Engineer: This site mixes greasy and aromatic side chains with glutamates and lysines on a mostly helical surface, so a binder has to cover nonpolar patches while accommodating both kinds of charge. The target is an ABM domain-containing protein from Mycoplasmopsis, and the binder is a nanobody.

Target sequence: MIYAIFRKVKIKLESKSIFEKTVSLWIDEVKKEEYNLSFDGYWVNDNTFIFMERWSTLEKYKKFAKKEEVILQWKSLAKYFSEEIKTYEGNTIC

Starting nanobody: QVQLQESGGGLVQAGGSLRLSCAASGNLSSISLVGWYRQAPGKEREFVAAIAFDGFTNYADSVKGRFTISRDNAKNTVYLQMNSLKPEDTAVYYCASSLRRYWGQGTQVTVSS

Predicted structure:
């Protein structure tokens, strides 16, 4: 079993360019983490962006997520959201 | 691989100011986050401040209002402006990037009363 995280965000249209640059650098950094199995981001329409993360375990994800730099990055990205982020997470059944 | 080098440390009296620099050997504009950390004798290394690519910042509670982190991507440098220094700020200061994968060698800051 692995730990999976799905996040759905609406992005302010005026911030789309800076959001793409900022999030691309973030995704590249996180993908270098030993216990990150994957991290993908994609647009599903003009203003809706999806994050998909897979981590080896919940515990490894929690250790990562509590780092001050990680908390900072999500606060920085939140400036670009037009609505509250929607997050769904859990252990995979396979 | 990014190499980091700190400078600007030294001896200063309480109430004084110092500006630390963290020079990156690689392209700073391709780095999401840079942080400053410090380690006093006999203590664990602790978070001081971090700055994201878009300039958003976060600070440890003990330095808020006194320290300012900034980044200049054109000069490949991150700065830590330290004002109103106190003896408890005495430590070796380190910069780190890539979620603490790359560290500088450290620079000593000593604040005398």
């Amino acid at each position: 079993m692995i730990y999976a995280i799905f996040r759905k965000v609406k992005i302010k249209l005026e911030s789309k360019s800076i959001f793409e640059k900022t999030v691309s650098l973030w995704i590249d950094e996180v993908k270098k983490e030993e216990y990150n199995l994957s991290f993908d981001g994609y647009w599903v329409n003009d203003n809706t962006f999806i994050f998909m993360e897979r981590w080896s375990t919940l515990e490894k994800y929690k250790k990562f997520a509590k780092k001050e730099e990680v908390i900072l990055q999500w606060k920085s990205l939140a400036k670009y959201f037009s609505e509250e982020i929607k997050t769904y997470e859990g252990n995979t059944i396979c | 691989q990014v190499q980091l080098q700190e400078s600007g440390g030294g001896l200063v009296q309480a109430g004084g100011s110092l500006r630390l620099s963290c020079a990156a050997s690689g392209n700073l504009s391709s780095i999401s986050l840079v942080g400053w950390y410090r380690q006093a004798p006999g203590k664990e290394r602790e978070f001081v401040a971090a700055i994201a690519f878009d300039g958003f910042t976060n600070y440890a509670d003990s330095v808020k209002g006194r320290f300012t982190i900034s980044r200049d991507n054109a000069k490949n440098t991150v700065y830590l402006q330290m004002n109103s220094l106190k003896p408890e700020d005495t430590a070796v200061y380190y910069c780190a990037s890539s979620l603490r994968r790359y560290w500088g060698q450290g620079t000593q800051v000593t604040v005398s009363s």

Analyst: All structures and binding outcomes here are computed, not measured. Numbering runs sequentially along each chain, without an antibody scheme. Each design is built on the current lead, the best so far, and compared with it.

Engineer: How is binding affected by S29R, in CDR1?

Analyst: It isn't, really, in the prediction. Binder Ser29 only grazes target Lys21 and Leu25. Arginine forms a salt bridge with target Asp28, but binder Ser32 loses its hydrogen bond to target Gln73. The starting design remains the lead.

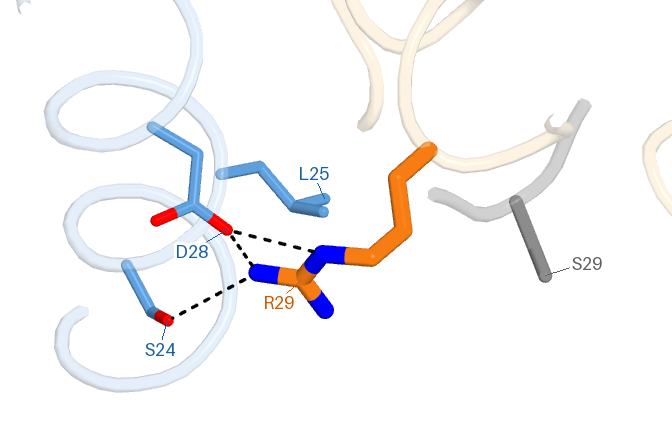
S29R near target Ser24, Leu25 and Asp28, with the old side chain gray, the new one orange and target residues blue. Here and below, any dashes link polar atoms that lie close in one sampled model; the text goes by what most predictions agree on, which may be fewer bonds.

Engineer: Judge D54Q, in CDR2: does binding drop?

Analyst: No, it is predicted to hold steady, and the lead stands. Binder Asp54 touches target Ile18, hydrogen-bonds to Ser76 and Tyr80, and pairs with Lys79. Glutamine trades all that for packing and a hydrogen bond at target Thr22, while binder Ser32 and Phe53 shed contacts. The contacts don't explain why this costs so little.

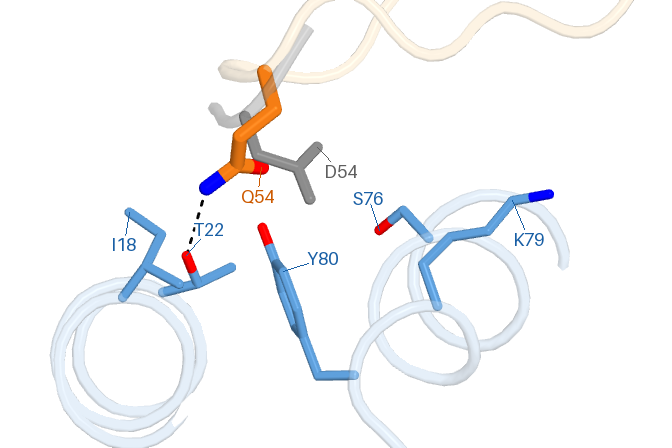
D54Q with target Ile18, Thr22, Ser76, Lys79 and Tyr80.

Engineer: After F53L and F56Y in CDR2, plus L99M in CDR3, how well does it bind?

Analyst: Less well, by prediction, so we discard them. Position 53 keeps target Leu25 but loses Lys21, and position 56 loses target Lys79. Met99 gives up target Glu33 while reaching Glu69 and Val70. No single mutation can take the blame.

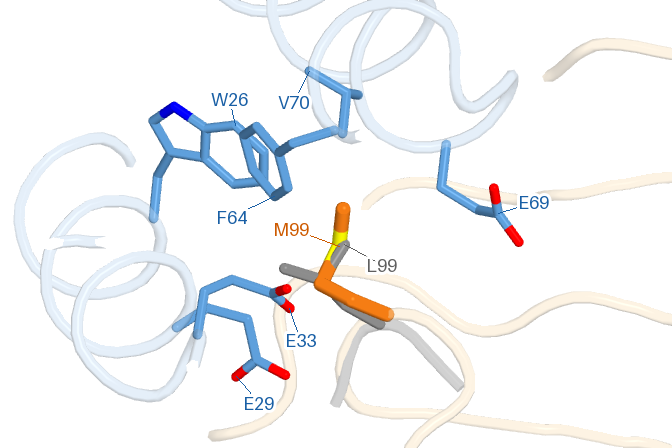
L99M with target Trp26, Glu29, Glu33, Phe64, Glu69 and Val70.

Engineer: Is L99G likely to gain or lose affinity?

Analyst: It is predicted to lose affinity, so leucine stays. Binder Leu99 lies against target Trp26, Glu29, Glu33 and Phe64. Glycine offers only a backbone hydrogen bond to target Lys67. Despite extra CDR1 contacts, leaving that aromatic patch uncovered probably costs too much.

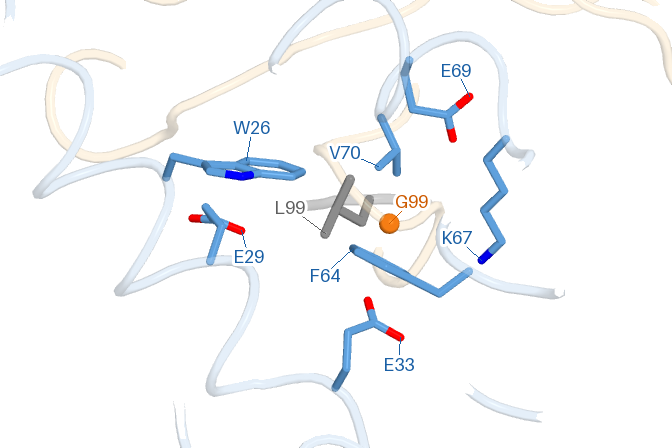
L99G with target Trp26, Glu29, Glu33, Phe64 and Lys67.

Engineer: What does F56Y alone do to binding?

Analyst: Little, as modelled, and it isn't kept. Either ring rests on target Leu72, Lys75, Ser76 and Lys79, and the hydroxyl finds no partner. That suggests the earlier triple's loss involves its other mutations.

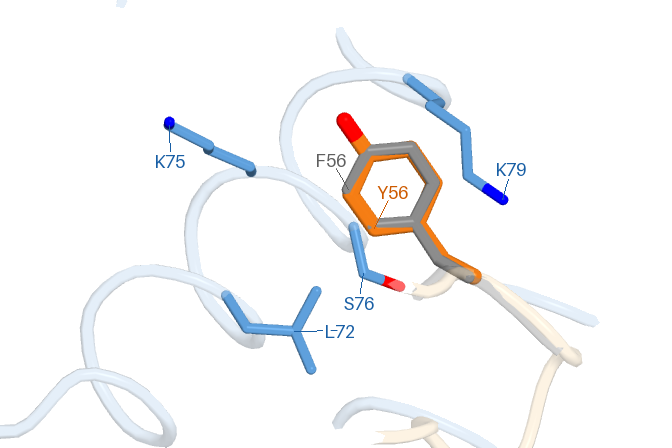
F56Y with target Leu72, Lys75, Ser76 and Lys79.

Engineer: Does binding drop with F56V?

Analyst: No, predicted binding holds, leaving the lead unchanged. Valine reaches the same target residues as phenylalanine. A modest nonpolar side chain apparently suffices against Leu72 and the hydrocarbon stems of the lysines.

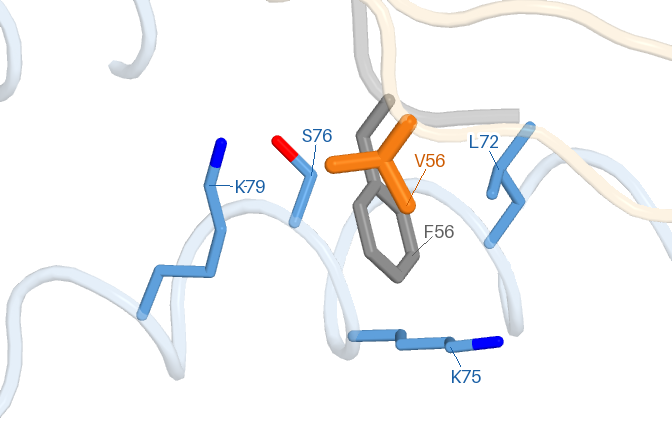
F56V with target Leu72, Lys75, Ser76 and Lys79.

Engineer: How well does it bind after F53W?

Analyst: About as well as before, computationally, so phenylalanine stays. The larger ring retains target Lys21 and Leu25 and adds Ile18. There seems to be room for bulk, but no clear reward.

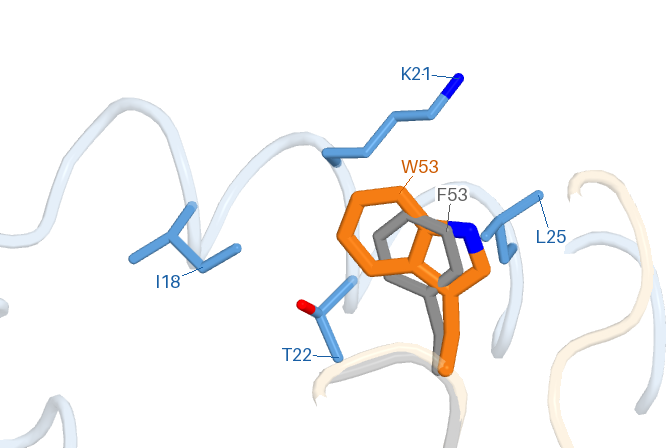
F53W with target Ile18, Lys21, Thr22 and Leu25.

Engineer: Should R101S, in CDR3, gain or lose affinity?

Analyst: It is expected to lose affinity, and is set aside. Binder Arg101 forms salt bridges with target Glu29 and Glu33, hydrogen-bonds to the Glu29 backbone and leans on Lys32. Serine makes no lasting contact, presumably lacking both the reach and the charge.

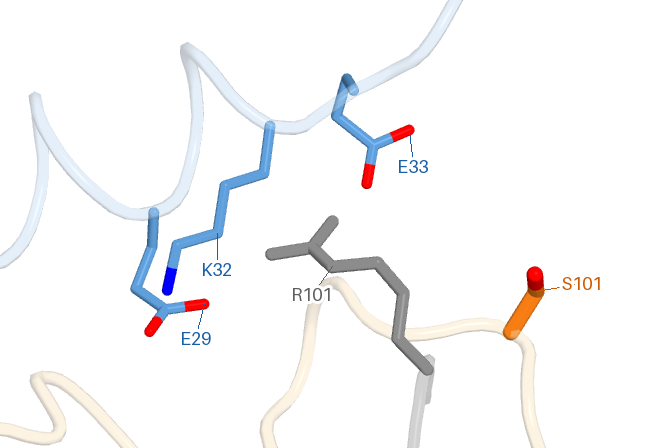
R101S with target Glu29, Lys32 and Glu33.

Engineer: How is binding affected by L33I, in CDR1?

Analyst: Positively, in the prediction, and this becomes the current lead. Isoleucine keeps target Trp26 and Glu69 and trades Leu72 for Gln73. Binder Ser32 gains a backbone hydrogen bond to target Glu29, and binder Leu99 reaches target Val30, although binder Arg101 loses its Glu29 salt bridge. Branching nearer the backbone may seat the loops better.

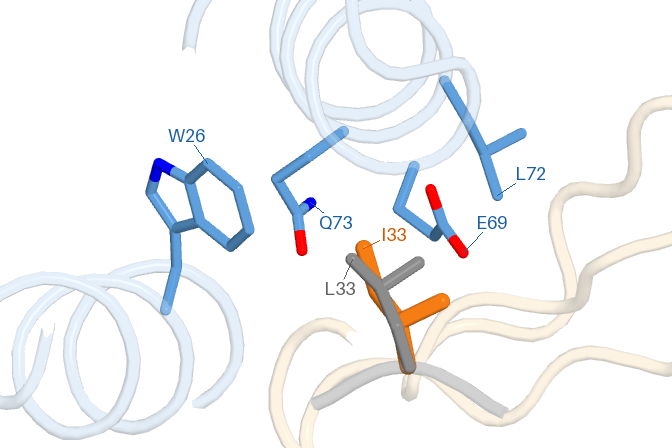
L33I with target Trp26, Glu69, Leu72 and Gln73.

Engineer: Judge F53V: does binding drop?

Analyst: Yes, it is predicted to drop, so we keep Phe53. Valine still touches target Thr22 and Leu25 but misses Lys21, and binder Asp54 loses target Ile18. Since tryptophan is tolerated, this position probably needs a broad side chain to span the helix.

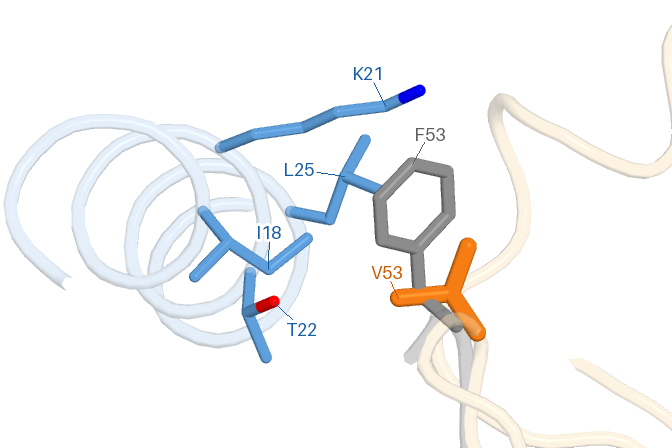
F53V with target Ile18, Lys21, Thr22 and Leu25.

Engineer: After N58K, in CDR2, how well does it bind?

Analyst: Better, according to the model, and Lys58 joins the lead. Asparagine touches only target Leu72. Lysine keeps that contact and extends to a salt bridge with target Glu68, which binder Arg100 relinquishes. Packing plus charge pairing seems to outweigh the nearby positive charge of target Lys75.

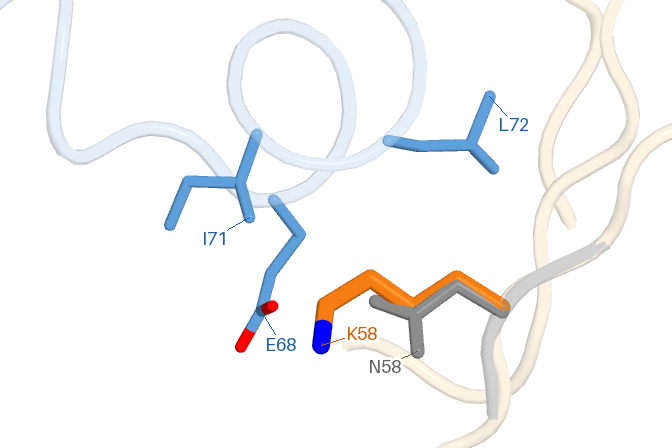
N58K with target Glu68, Ile71 and Leu72.

Engineer: Is A52V, also in CDR2, likely to gain or lose affinity?

Analyst: The prediction is a loss, so alanine stays. Binder Ala52 skims target Leu72, Gln73 and Ser76, and valine presses against them. But binder Phe53 loses target Ile18, and target Glu68 switches from binder Lys58 back to Arg100. Extra bulk may nudge the loop out of place.

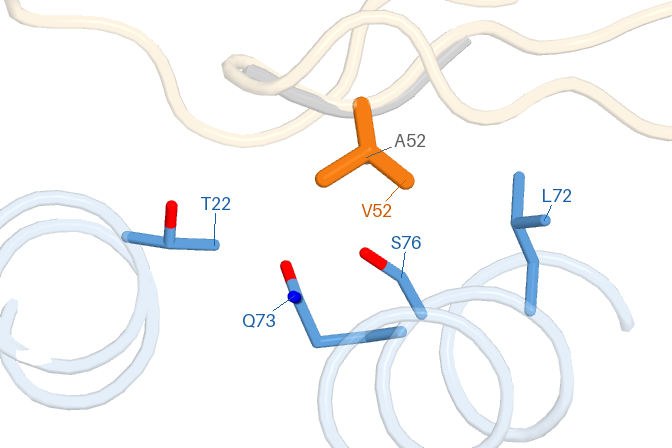
A52V with target Thr22, Leu72, Gln73 and Ser76.

Engineer: How does D54N affect binding?

Analyst: Hardly at all, as computed, and it isn't adopted. Asparagine preserves the hydrogen bonds to target Ser76 and Tyr80 and touches Ile18 and Thr22, but gives up the Lys79 salt bridge. As with glutamine, the charge looks dispensable.

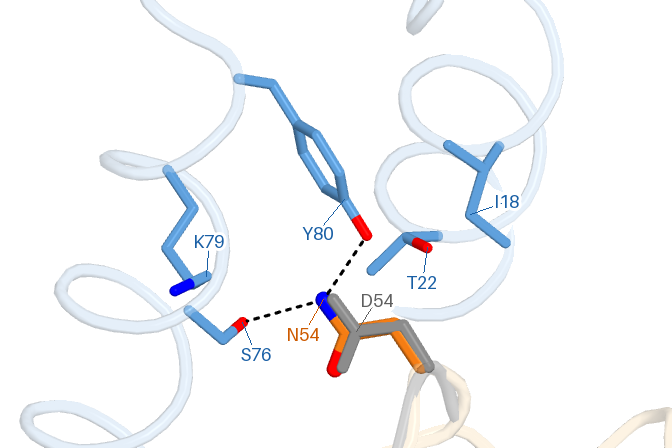
D54N with target Ile18, Thr22, Ser76, Lys79 and Tyr80.

Engineer: Does binding drop with S30N and S32A in CDR1, together with F56Y?

Analyst: No, it is modelled as steady, and the lead stands. Binder position 30 stays peripheral, and Tyr56 matches phenylalanine's contacts. Ala32 loses the hydrogen bond to target Gln73 but retains the backbone one to target Glu29.

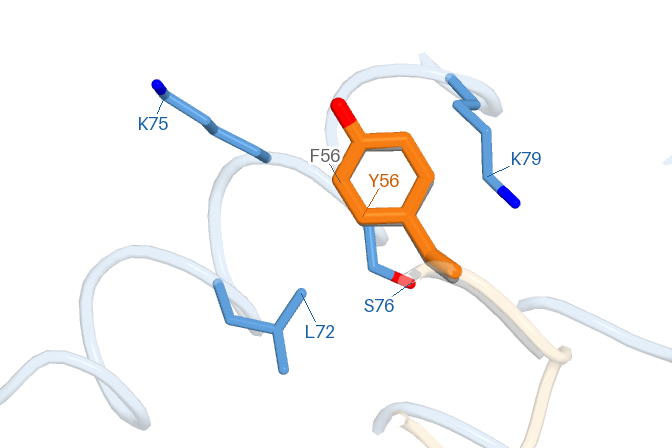
F56Y with target Leu72, Lys75, Ser76 and Lys79.

Engineer: How well does it bind with S32A alone?

Analyst: About equally well, by prediction, so serine stays. Alanine again gives up target Gln73 while keeping Leu25 and Glu29, and it adds Trp26. The hydroxyl appears optional, perhaps because the bond to Glu29 needs only the binder's backbone.

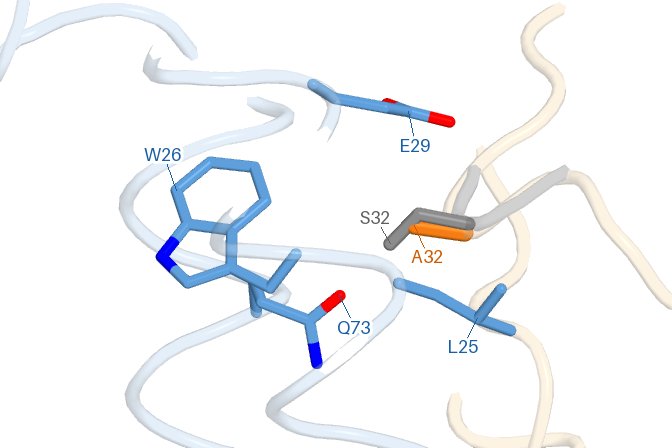
S32A with target Leu25, Trp26, Glu29 and Gln73.

Engineer: Do F53Y, D54E and R101S together gain or lose affinity?

Analyst: They are predicted to lose a great deal, and none is kept. Tyr53 merely brushes the target helix bearing Ile18 and Leu25, Glu54 loses aspartate's hydrogen bonds and salt bridge, and Ser101 no longer pairs with target Glu33. CDR1 loosens too. R101S is unfavorable alone, but the shares here can't be separated.

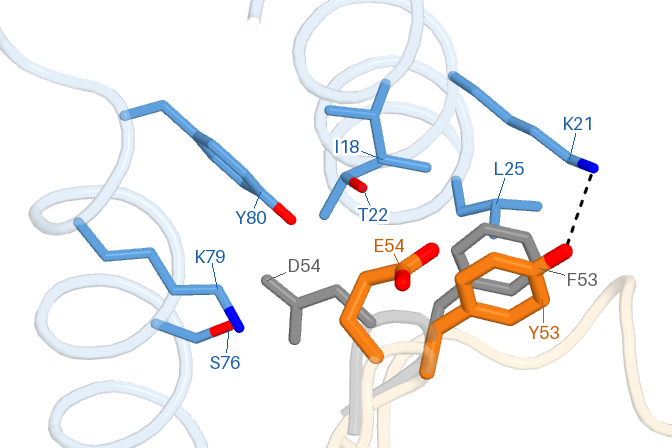
F53Y and D54E with target Ile18, Lys21, Thr22, Leu25, Ser76, Lys79 and Tyr80.

Engineer: How is binding affected by S30D, A50G in CDR2, and F56Y?

Analyst: Positively, in the model, and all three enter the lead. Asp30 only skims target Lys21, Leu25 and Glu29, Gly50 remains at the fringe of target Leu72, and Tyr56 keeps the same partners. Binder Ser32 adds target Trp26. These small shifts don't clearly explain the gain, and no one mutation earns the credit.

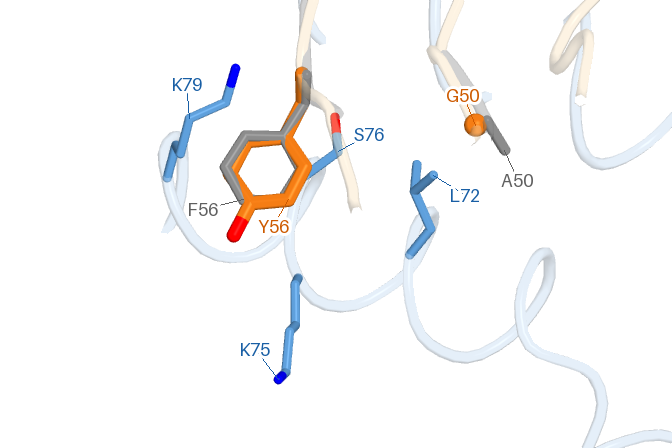
F56Y and A50G with target Leu72, Lys75, Ser76 and Lys79.

Engineer: Judge S32Y: does binding drop?

Analyst: Yes, predicted binding falls sharply, so Ser32 stays. Serine nestles against target Leu25, Trp26 and Glu29, hydrogen-bonding to Glu29 and Gln73. Tyrosine holds no stable contact, and binder Phe53 and Asp54 both lose target Ile18, despite a few gains elsewhere. Since alanine fits, the ring is probably too large.

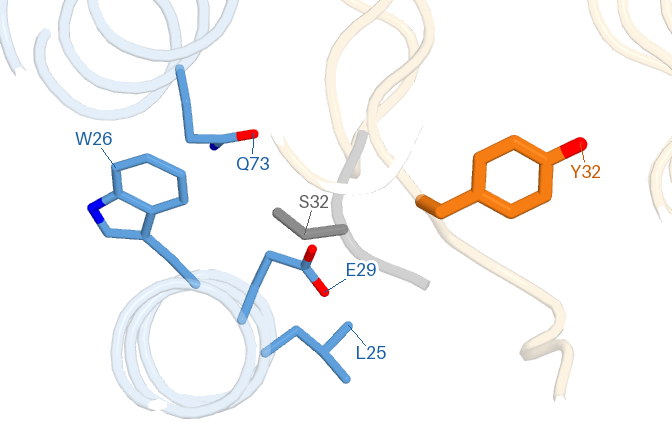
S32Y with target Leu25, Trp26, Glu29 and Gln73.

Engineer: Which design is best overall?

Analyst: The one carrying S30D, L33I, A50G, F56Y and N58K. It is predicted to bind far better than the start, with a confidently modelled interface.

Final nanobody: QVQLQESGGGLVQAGGSLRLSCAASGNLSDISIVGWYRQAPGKEREFVAGIAFDGYTKYADSVKGRFTISRDNAKNTVYLQMNSLKPEDTAVYYCASSLRRYWGQGTQVTVSS

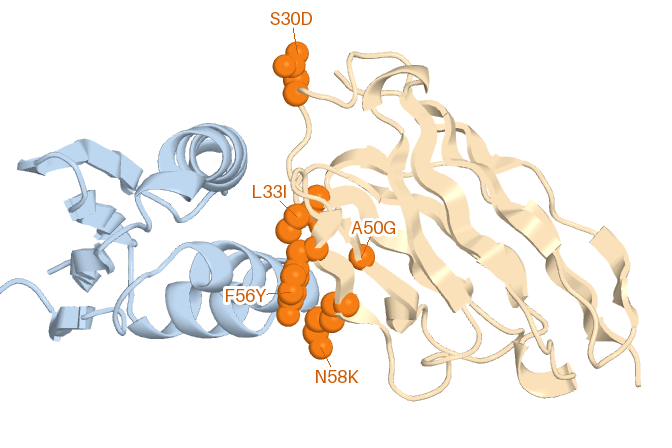
The final complex, with the target pale blue, the binder pale orange and side chains that differ from the start as orange spheres.

Engineer: What does this target want from a binder?

Analyst: The predictions favor nonpolar cover from binder Ile33 and Leu99 around target Trp26, and phenylalanine or tryptophan at binder position 53 across target Lys21 and Leu25. They also favor long, positive side chains at the glutamates: binder Lys58 with target Glu68, and Arg101 with target Glu33. Binder Arg100 and framework Tyr37 and Phe47 also meet target Glu68 or Glu69, though none is varied here.

Binder position 54 accepts aspartate, asparagine or glutamine, and position 56 accepts phenylalanine, tyrosine or valine. The predictions favor keeping positions 32 and 52 small, and avoiding cuts to the side chains at 53, 99 and 101.